Tuning a nanobody against a Limnobaculum DUF3718 protein

The target is a DUF3718 domain-containing protein from Limnobaculum, or possibly one domain of it. The site lies mostly on beta strands and nearby loops, where aromatic and aliphatic side chains mix with glutamates and lysines.

Target sequence: MRAMKIFLMLGALSCSAGAMATSVEQSCLDYGKKMMKNNPDMVALLKQAKIDSSSVIIERFEGKVGKQPVSTEVTAKINSAQEKLGAIFCLVNNDSPLYFHYFSVEE

Starting nanobody: QVQLAESGGGLVQPGGSLRLSCSASGGFFSLYPMGWYRQAPGKQRELVASISNPVIGRTNYADSVKGRFTISRDNVEKRVYLEMNNLKPEDTAVYYCNARRGGDEYWGQGTQVTVSS

This is the structural model for those sequences.
Amino acid sequence: MRAMKIFLMLGALSCSAGAMATSVEQSCLDYGKKMMKNNPDMVALLKQAKIDSSSVIIERFEGKVGKQPVSTEVTAKINSAQEKLGAIFCLVNNDSPLYFHYFSVEE
Amino acid sequence: QVQLAESGGGLVQPGGSLRLSCSASGGFFSLYPMGWYRQAPGKQRELVASISNPVIGRTNYADSVKGRFTISRDNVEKRVYLEMNNLKPEDTAVYYCNARRGGDEYWGQGTQVTVSS
Repeated sequence: MRAMKIFLMLGALSCSAGAMATSVEQSCLDYGKKMMKNNPDMVALLKQAKIDSSSVIIERFEGKVGKQPVSTEVTAKINSAQEKLGAIFCLVNNDSPLYFHYFSVEE
Repeated sequence: QVQLAESGGGLVQPGGSLRLSCSASGGFFSLYPMGWYRQAPGKQRELVASISNPVIGRTNYADSVKGRFTISRDNVEKRVYLEMNNLKPEDTAVYYCNARRGGDEYWGQGTQVTVSS
């Protein structure tokens, strides 16, 4: 008697096909690509990067970047298909990254 | 998996100095805020000093050690230090190194500091 489980699932996937928001960790990586635009080697590294979703840590942070308040600190490990690439770090205000830093695998 | 090991404890006279060291292995050391805690016999473990990741660069101290203790980190050697000056008998405790971020938390085995004449 497993037909009821299939019946209950048919609508959920269709209804959730709407808008998908970019995760804060993906916004962090995208911000990093922008901030590093004048460093071609760093941009190339970050463009091949995939976030290890199990490594994502999002925590409260009390501070400022310039005069803007920051409420969130985000870190995540990044990989390519072939190797570990290191980690990314962001300070975020209301889902907007304001600061980006890259840690190499040696760090 | 982060592994922590403390060293540098010992017996000193009041007014003396000690430098504790904590070596870390595994994980991305630079991502972890680090701390020193202490536990005296019959008391609960208490925070002594903490240091954020190297990007933030913040330190915090318990009121009882401000001006006497200094926490620092060496991210190349993956070590955290506690420089303890003007030691007092009430500083006698087992000192523990700690790394914590998100749901992950790691402790060393501890190093004894005894301040006695």

Every structure and binding change here comes from a computational model of the interface, and none is measured. All mutations fall in the nanobody's binding loops, CDR1, CDR2 and CDR3.

The first trial is Ser30Thr in CDR1. The serine rests against target Phe103 and Glu107 and hydrogen bonds to the latter's backbone. Under Ser30Thr, predicted binding is worse, so the starting design stays. The variant cannot be placed reliably, but threonine's extra methyl may crowd a close backbone pairing.

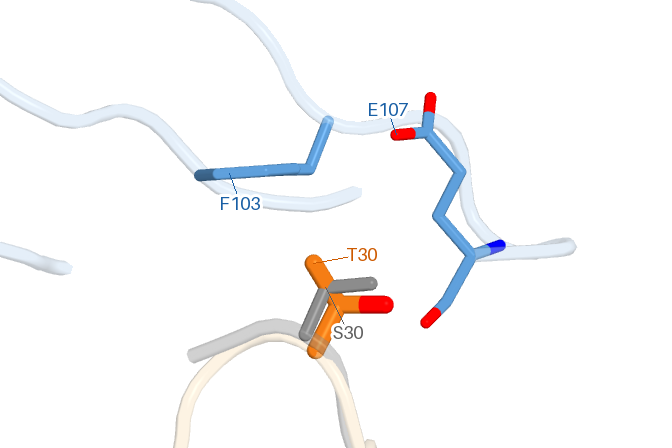
Ser30Thr on the earlier design's pose, with the old side chain gray, the new one orange, and target Phe103 and Glu107 blue. Each close-up shows one of several predicted models, with close polar atoms joined by dashes; the text goes by what most predictions agree on, which may be fewer bonds.

Gly27Asn changes a CDR1 glycine with no steady target contact. The variant behaves as an improved binder in the model and becomes the best design so far. Asn27 meets target Val105, and binder Phe28 gains a backbone hydrogen bond with that valine, while binder Gly102 loses its bond to target Glu59. Replacing flexible glycine may steady the loop for backbone pairing.

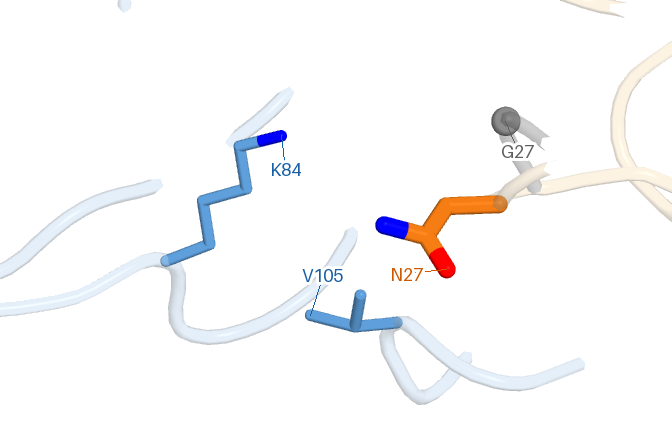
Gly27Asn near target Lys84 and Val105, with the old binder laid onto the new pose.

In CDR3, Gly102Ile replaces a residue that grazes target Ile57 and Glu59. Predicted binding is far weaker than that of the best design so far, and glycine stays. The isoleucine only brushes Ile57, so it probably adds bulk without finding a pocket.

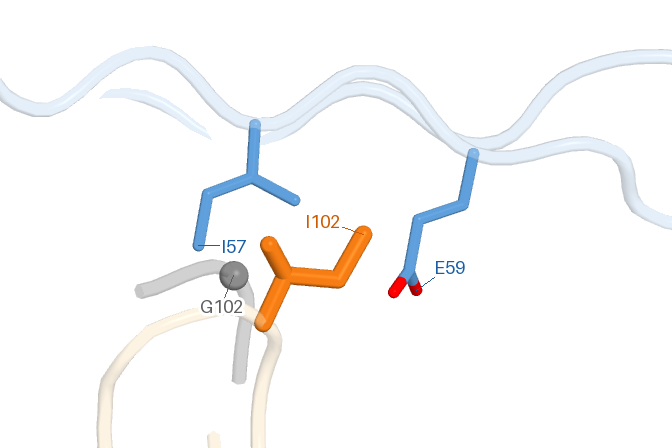
Gly102Ile beside target Ile57 and Glu59.

The next trial pairs Asn53His in CDR2 with Gly103Arg in CDR3. The asparagine lightly touches target Glu73 and Phe89, and the glycine has no steady partner. The prediction is an improvement, and both mutations carry forward. His53 hydrogen bonds to Glu73 and lies against Phe89, while binder Ile56 picks up contact with target Leu91. Histidine's polar ring suits an acid beside an aromatic, and it is the likelier contributor because binder Arg103 makes no lasting contact.

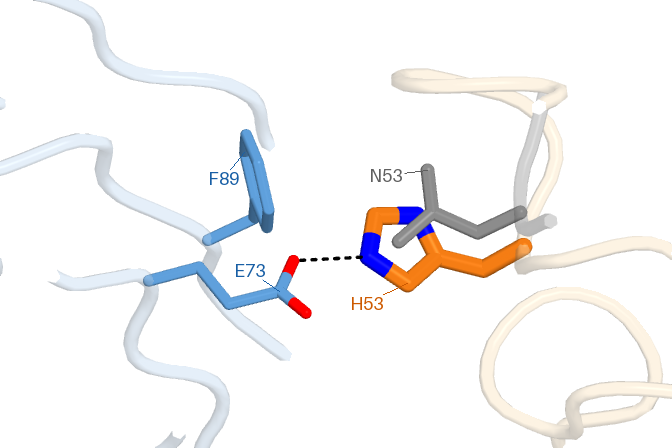
Asn53His with target Glu73 and Phe89.

Phe28Trp comes with Arg101Thr. In CDR1, Phe28 sits against target Lys77, Gly86, Ala87 and Val105. In CDR3, Arg101 leans on target Ile57 and hydrogen bonds to Thr75 and the Ser55 backbone. Under these mutations, modelled binding is far worse, and both are dropped. No dependable pose emerges. Tryptophan may be too large, threonine too short, or both.

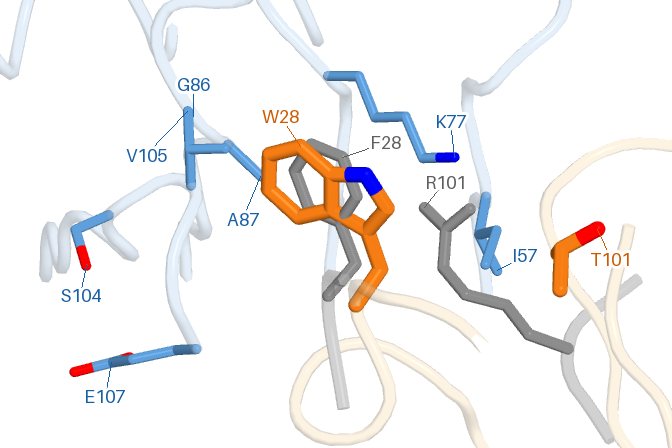
Phe28Trp and Arg101Thr among target residues including Ile57, Lys77 and Val105.

Asn27Gly and Ser30Ile alter the CDR1 residues that meet target Val105, Phe103 and Glu107. The variant behaves as a severely compromised binder in the model and is set aside. Ile30 still touches Phe103 and Glu107, but the hydrogen bonds to Glu107 vanish, along with binder Phe28's bond to Val105 and binder Leu31's contact with target Lys77. Either mutation could be loosening the backbone pairing.

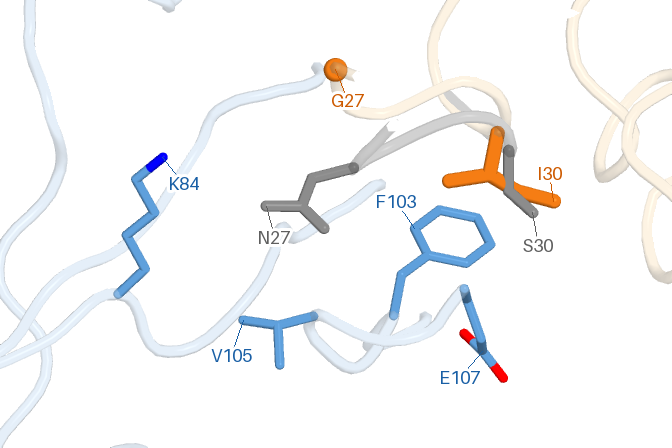
Ser30Ile and Asn27Gly with target Lys84, Phe103, Val105 and Glu107.

Phe28Ile and Arg58Pro replace the CDR1 ring beside target Val105 and a CDR2 arginine that touches target Phe61 and bonds to the Glu62 backbone. Binding is predicted to be far weaker, so neither is kept. Without a trustworthy pose the cause is uncertain, though isoleucine lacks the flat ring and proline both restricts the backbone and removes a hydrogen bond donor.

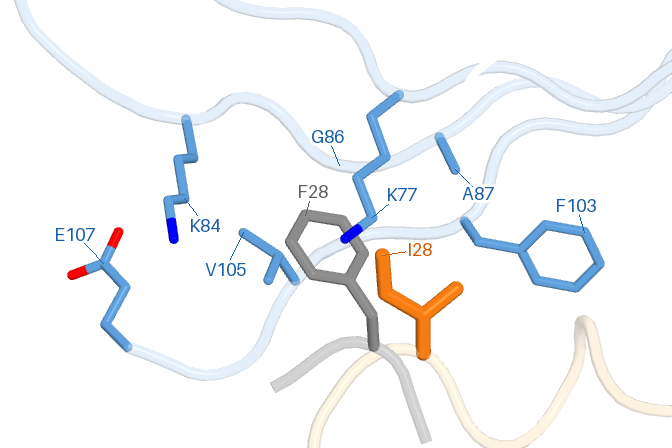
Phe28Ile among target residues including Lys77, Gly86, Ala87 and Val105.

Asn27Tyr and Ile56Met change the contact with target Val105 and a CDR2 residue nestled against target Phe61, Phe89 and Leu91. The computed result is a setback, and the pair is discarded. Tyr27 reaches target Glu106 as well as Val105, and Met56 keeps the same partners, so the contacts do not explain the loss.

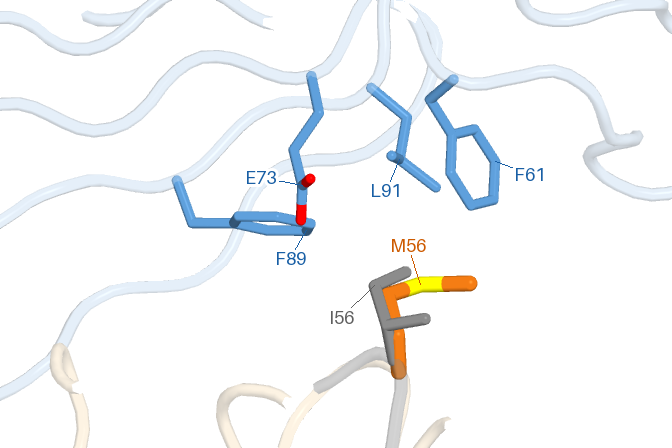
Ile56Met with target Phe61, Glu73, Phe89 and Leu91.

Ile56Trp, alone, changes the isoleucine on that same hydrophobic patch. Under this mutation, predicted binding is far worse, and isoleucine stays. Tryptophan keeps target Phe61 and Leu91 but loses Phe89, although binder Phe29 gains a backbone bond with target Glu107. The patch seems to prefer a compact, branched shape.

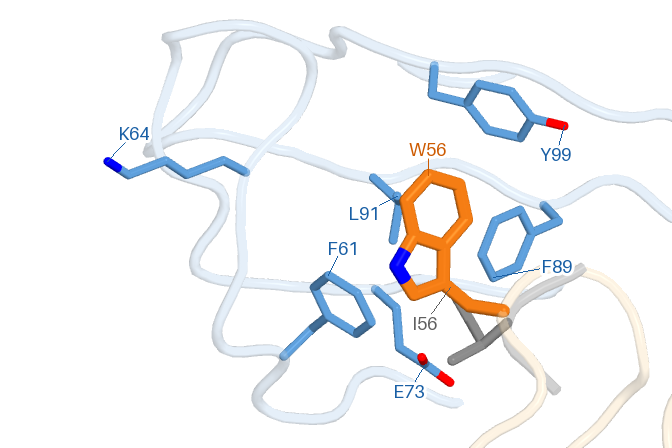
Ile56Trp among target residues including Phe61, Phe89 and Leu91.

Gly102Ser returns to the CDR3 glycine, which now just skims target Ile57. The model makes this variant a poorer binder, so it is dropped. Serine actually makes fuller contact with Ile57. Since isoleucine also loses here, the loop may need a backbone shape that glycine adopts most easily.

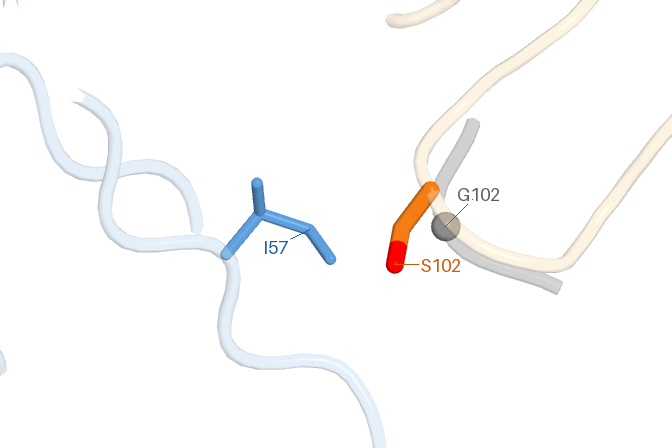
Gly102Ser beside target Ile57.

Asn27Phe arrives with Val55Leu. Asn27 touches target Val105, while Val55 in CDR2 sits among target Phe89, Tyr99, His101 and Phe103. Expected binding is weaker than that of the best design so far, which stands. Phe27 finds no steady partner and Leu55 loses Tyr99. Binder Phe28 loses its bond to Val105, though it gains packing against target Glu107, as binder His53 does against target Glu73. A poorer fit at either mutated position could be responsible.

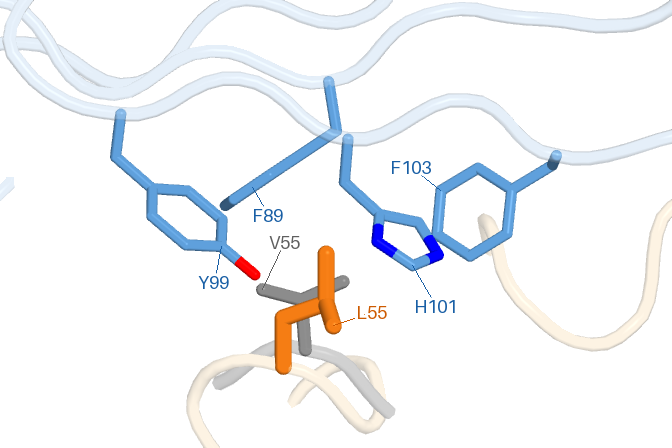
Val55Leu with target Phe89, Tyr99, His101 and Phe103.

Phe29Leu and Leu31Tyr both fall in CDR1. Phe29 hardly reaches target Glu107, whereas Leu31 lies against target Thr75, Lys77, Ala87 and Phe103. The prediction is a large setback, and neither survives. The variant has no convincing placement. Tyrosine may overfill the leucine's space, but the trial does not separate the mutations.

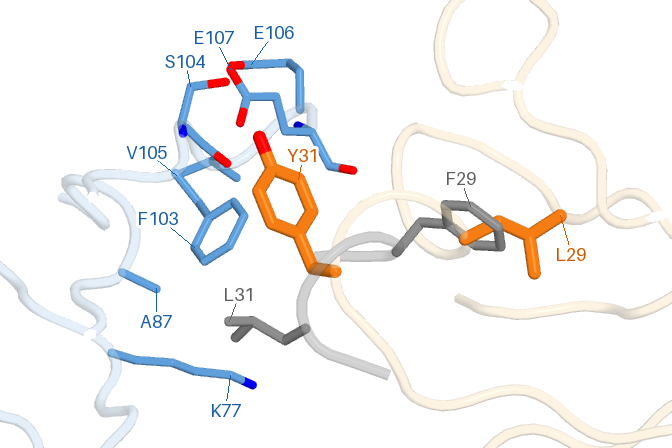
Leu31Tyr and Phe29Leu on the earlier design's pose, near target Lys77, Ala87, Phe103 and Glu107.

Pro54Val accompanies Arg101Tyr. The CDR2 proline grazes target Phe103, and the arginine contacts target Ser55, Ile57 and Thr75. Under this pair, predicted binding is better, giving a new best design so far. Val54 still only grazes Phe103. Tyr101 preserves the hydrogen bonds to Thr75 and the Ser55 backbone while packing across target Ser55, Ile57, Thr75 and Lys77. Elsewhere, binder Tyr32 bonds to target Lys77, binder Arg58 forms a salt bridge with target Glu73, and binder His53 reaches target Phe103, though binder Phe28 leaves target Ala87. A broad ring with a polar tip plausibly suits this surface, but removing proline may also let CDR2 settle.

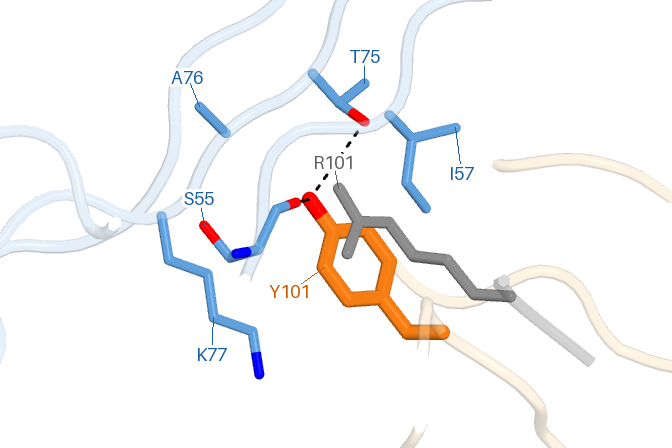
Arg101Tyr with target Ser55, Ile57, Thr75, Ala76 and Lys77.

Arg100Gly and Arg103Ser remove CDR3 arginines that have no steady target contact. In the model, the variant behaves about like the best design so far and is not adopted. Neither replacement engages the target, which probably explains the indifference.

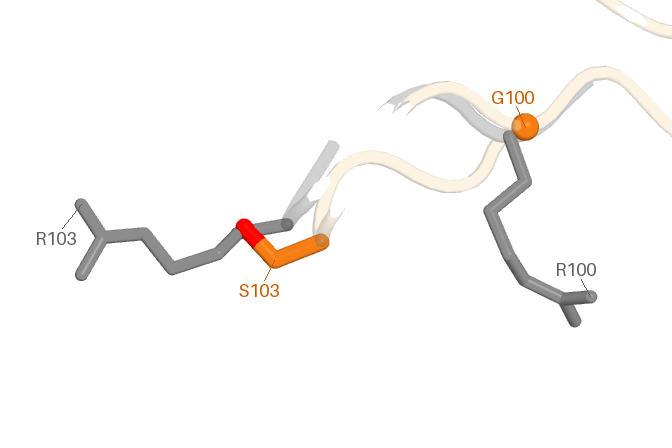
Arg100Gly and Arg103Ser, with no target residue close enough to draw.

Pro33Ser in CDR1 is then paired with Arg100Gly, again at positions without a steady partner. Predicted binding is roughly on par with the best design so far, which is retained. The new residues also stay off the target. Binder Tyr101's bond to target Thr75 shifts to that residue's backbone, binder Leu31 leaves Thr75, and binder Tyr32 loses its bond to target Lys77, suggesting some tolerance in these details.

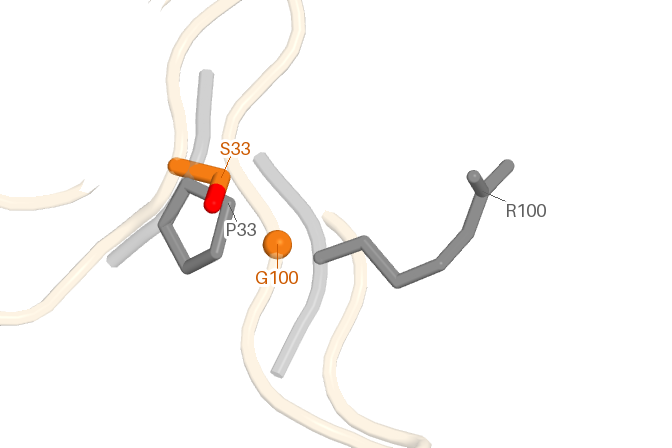
Pro33Ser and Arg100Gly, with no target residue near enough to show.

Arg103Ser is tried alone, replacing an arginine that does not engage the target. The computed change is about neutral, and arginine stays. Serine finds no partner either, supporting the idea that His53 accounts for the earlier gain shared with Gly103Arg.

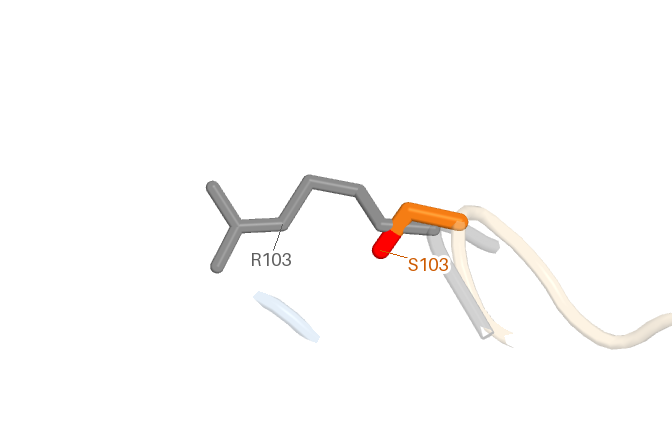
Arg103Ser, with no target residue within drawing range.

The best design overall carries Gly27Asn, Asn53His, Pro54Val, Arg101Tyr and Gly103Arg. It is predicted to bind far better than the start, with a confidently modelled interface.

Final nanobody: QVQLAESGGGLVQPGGSLRLSCSASGNFFSLYPMGWYRQAPGKQRELVASISHVVIGRTNYADSVKGRFTISRDNVEKRVYLEMNNLKPEDTAVYYCNARYGRDEYWGQGTQVTVSS

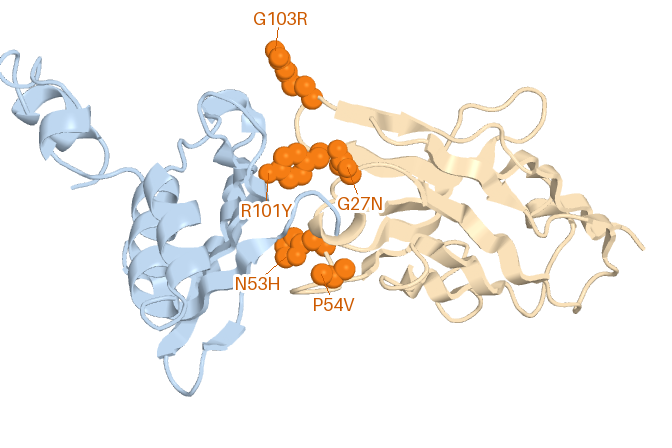
The final complex, with the target pale blue, the binder pale orange and side chains that differ from the start as orange spheres.

The predictions favor a binder whose CDR1 pairs with the target backbone at Val105 and Glu107, using asparagine at 27, phenylalanine at 28, a small serine at 30 and leucine at 31. In CDR2, they favor compact Val55 and Ile56 on the target's aromatic patch, with His53 spanning target Glu73 and Phe89 and binder Arg58 offering a complementary charge. In CDR3, they favor a tyrosine at 101 that both packs and hydrogen bonds, followed by glycine.

Binder positions 33, 100 and 103 appear tolerant. The clearest things to avoid are branching at 30, tryptophan at 56 and a side chain at 102, while paired mutations also cast doubt on aromatics at 27 or 31 and on replacing Phe28.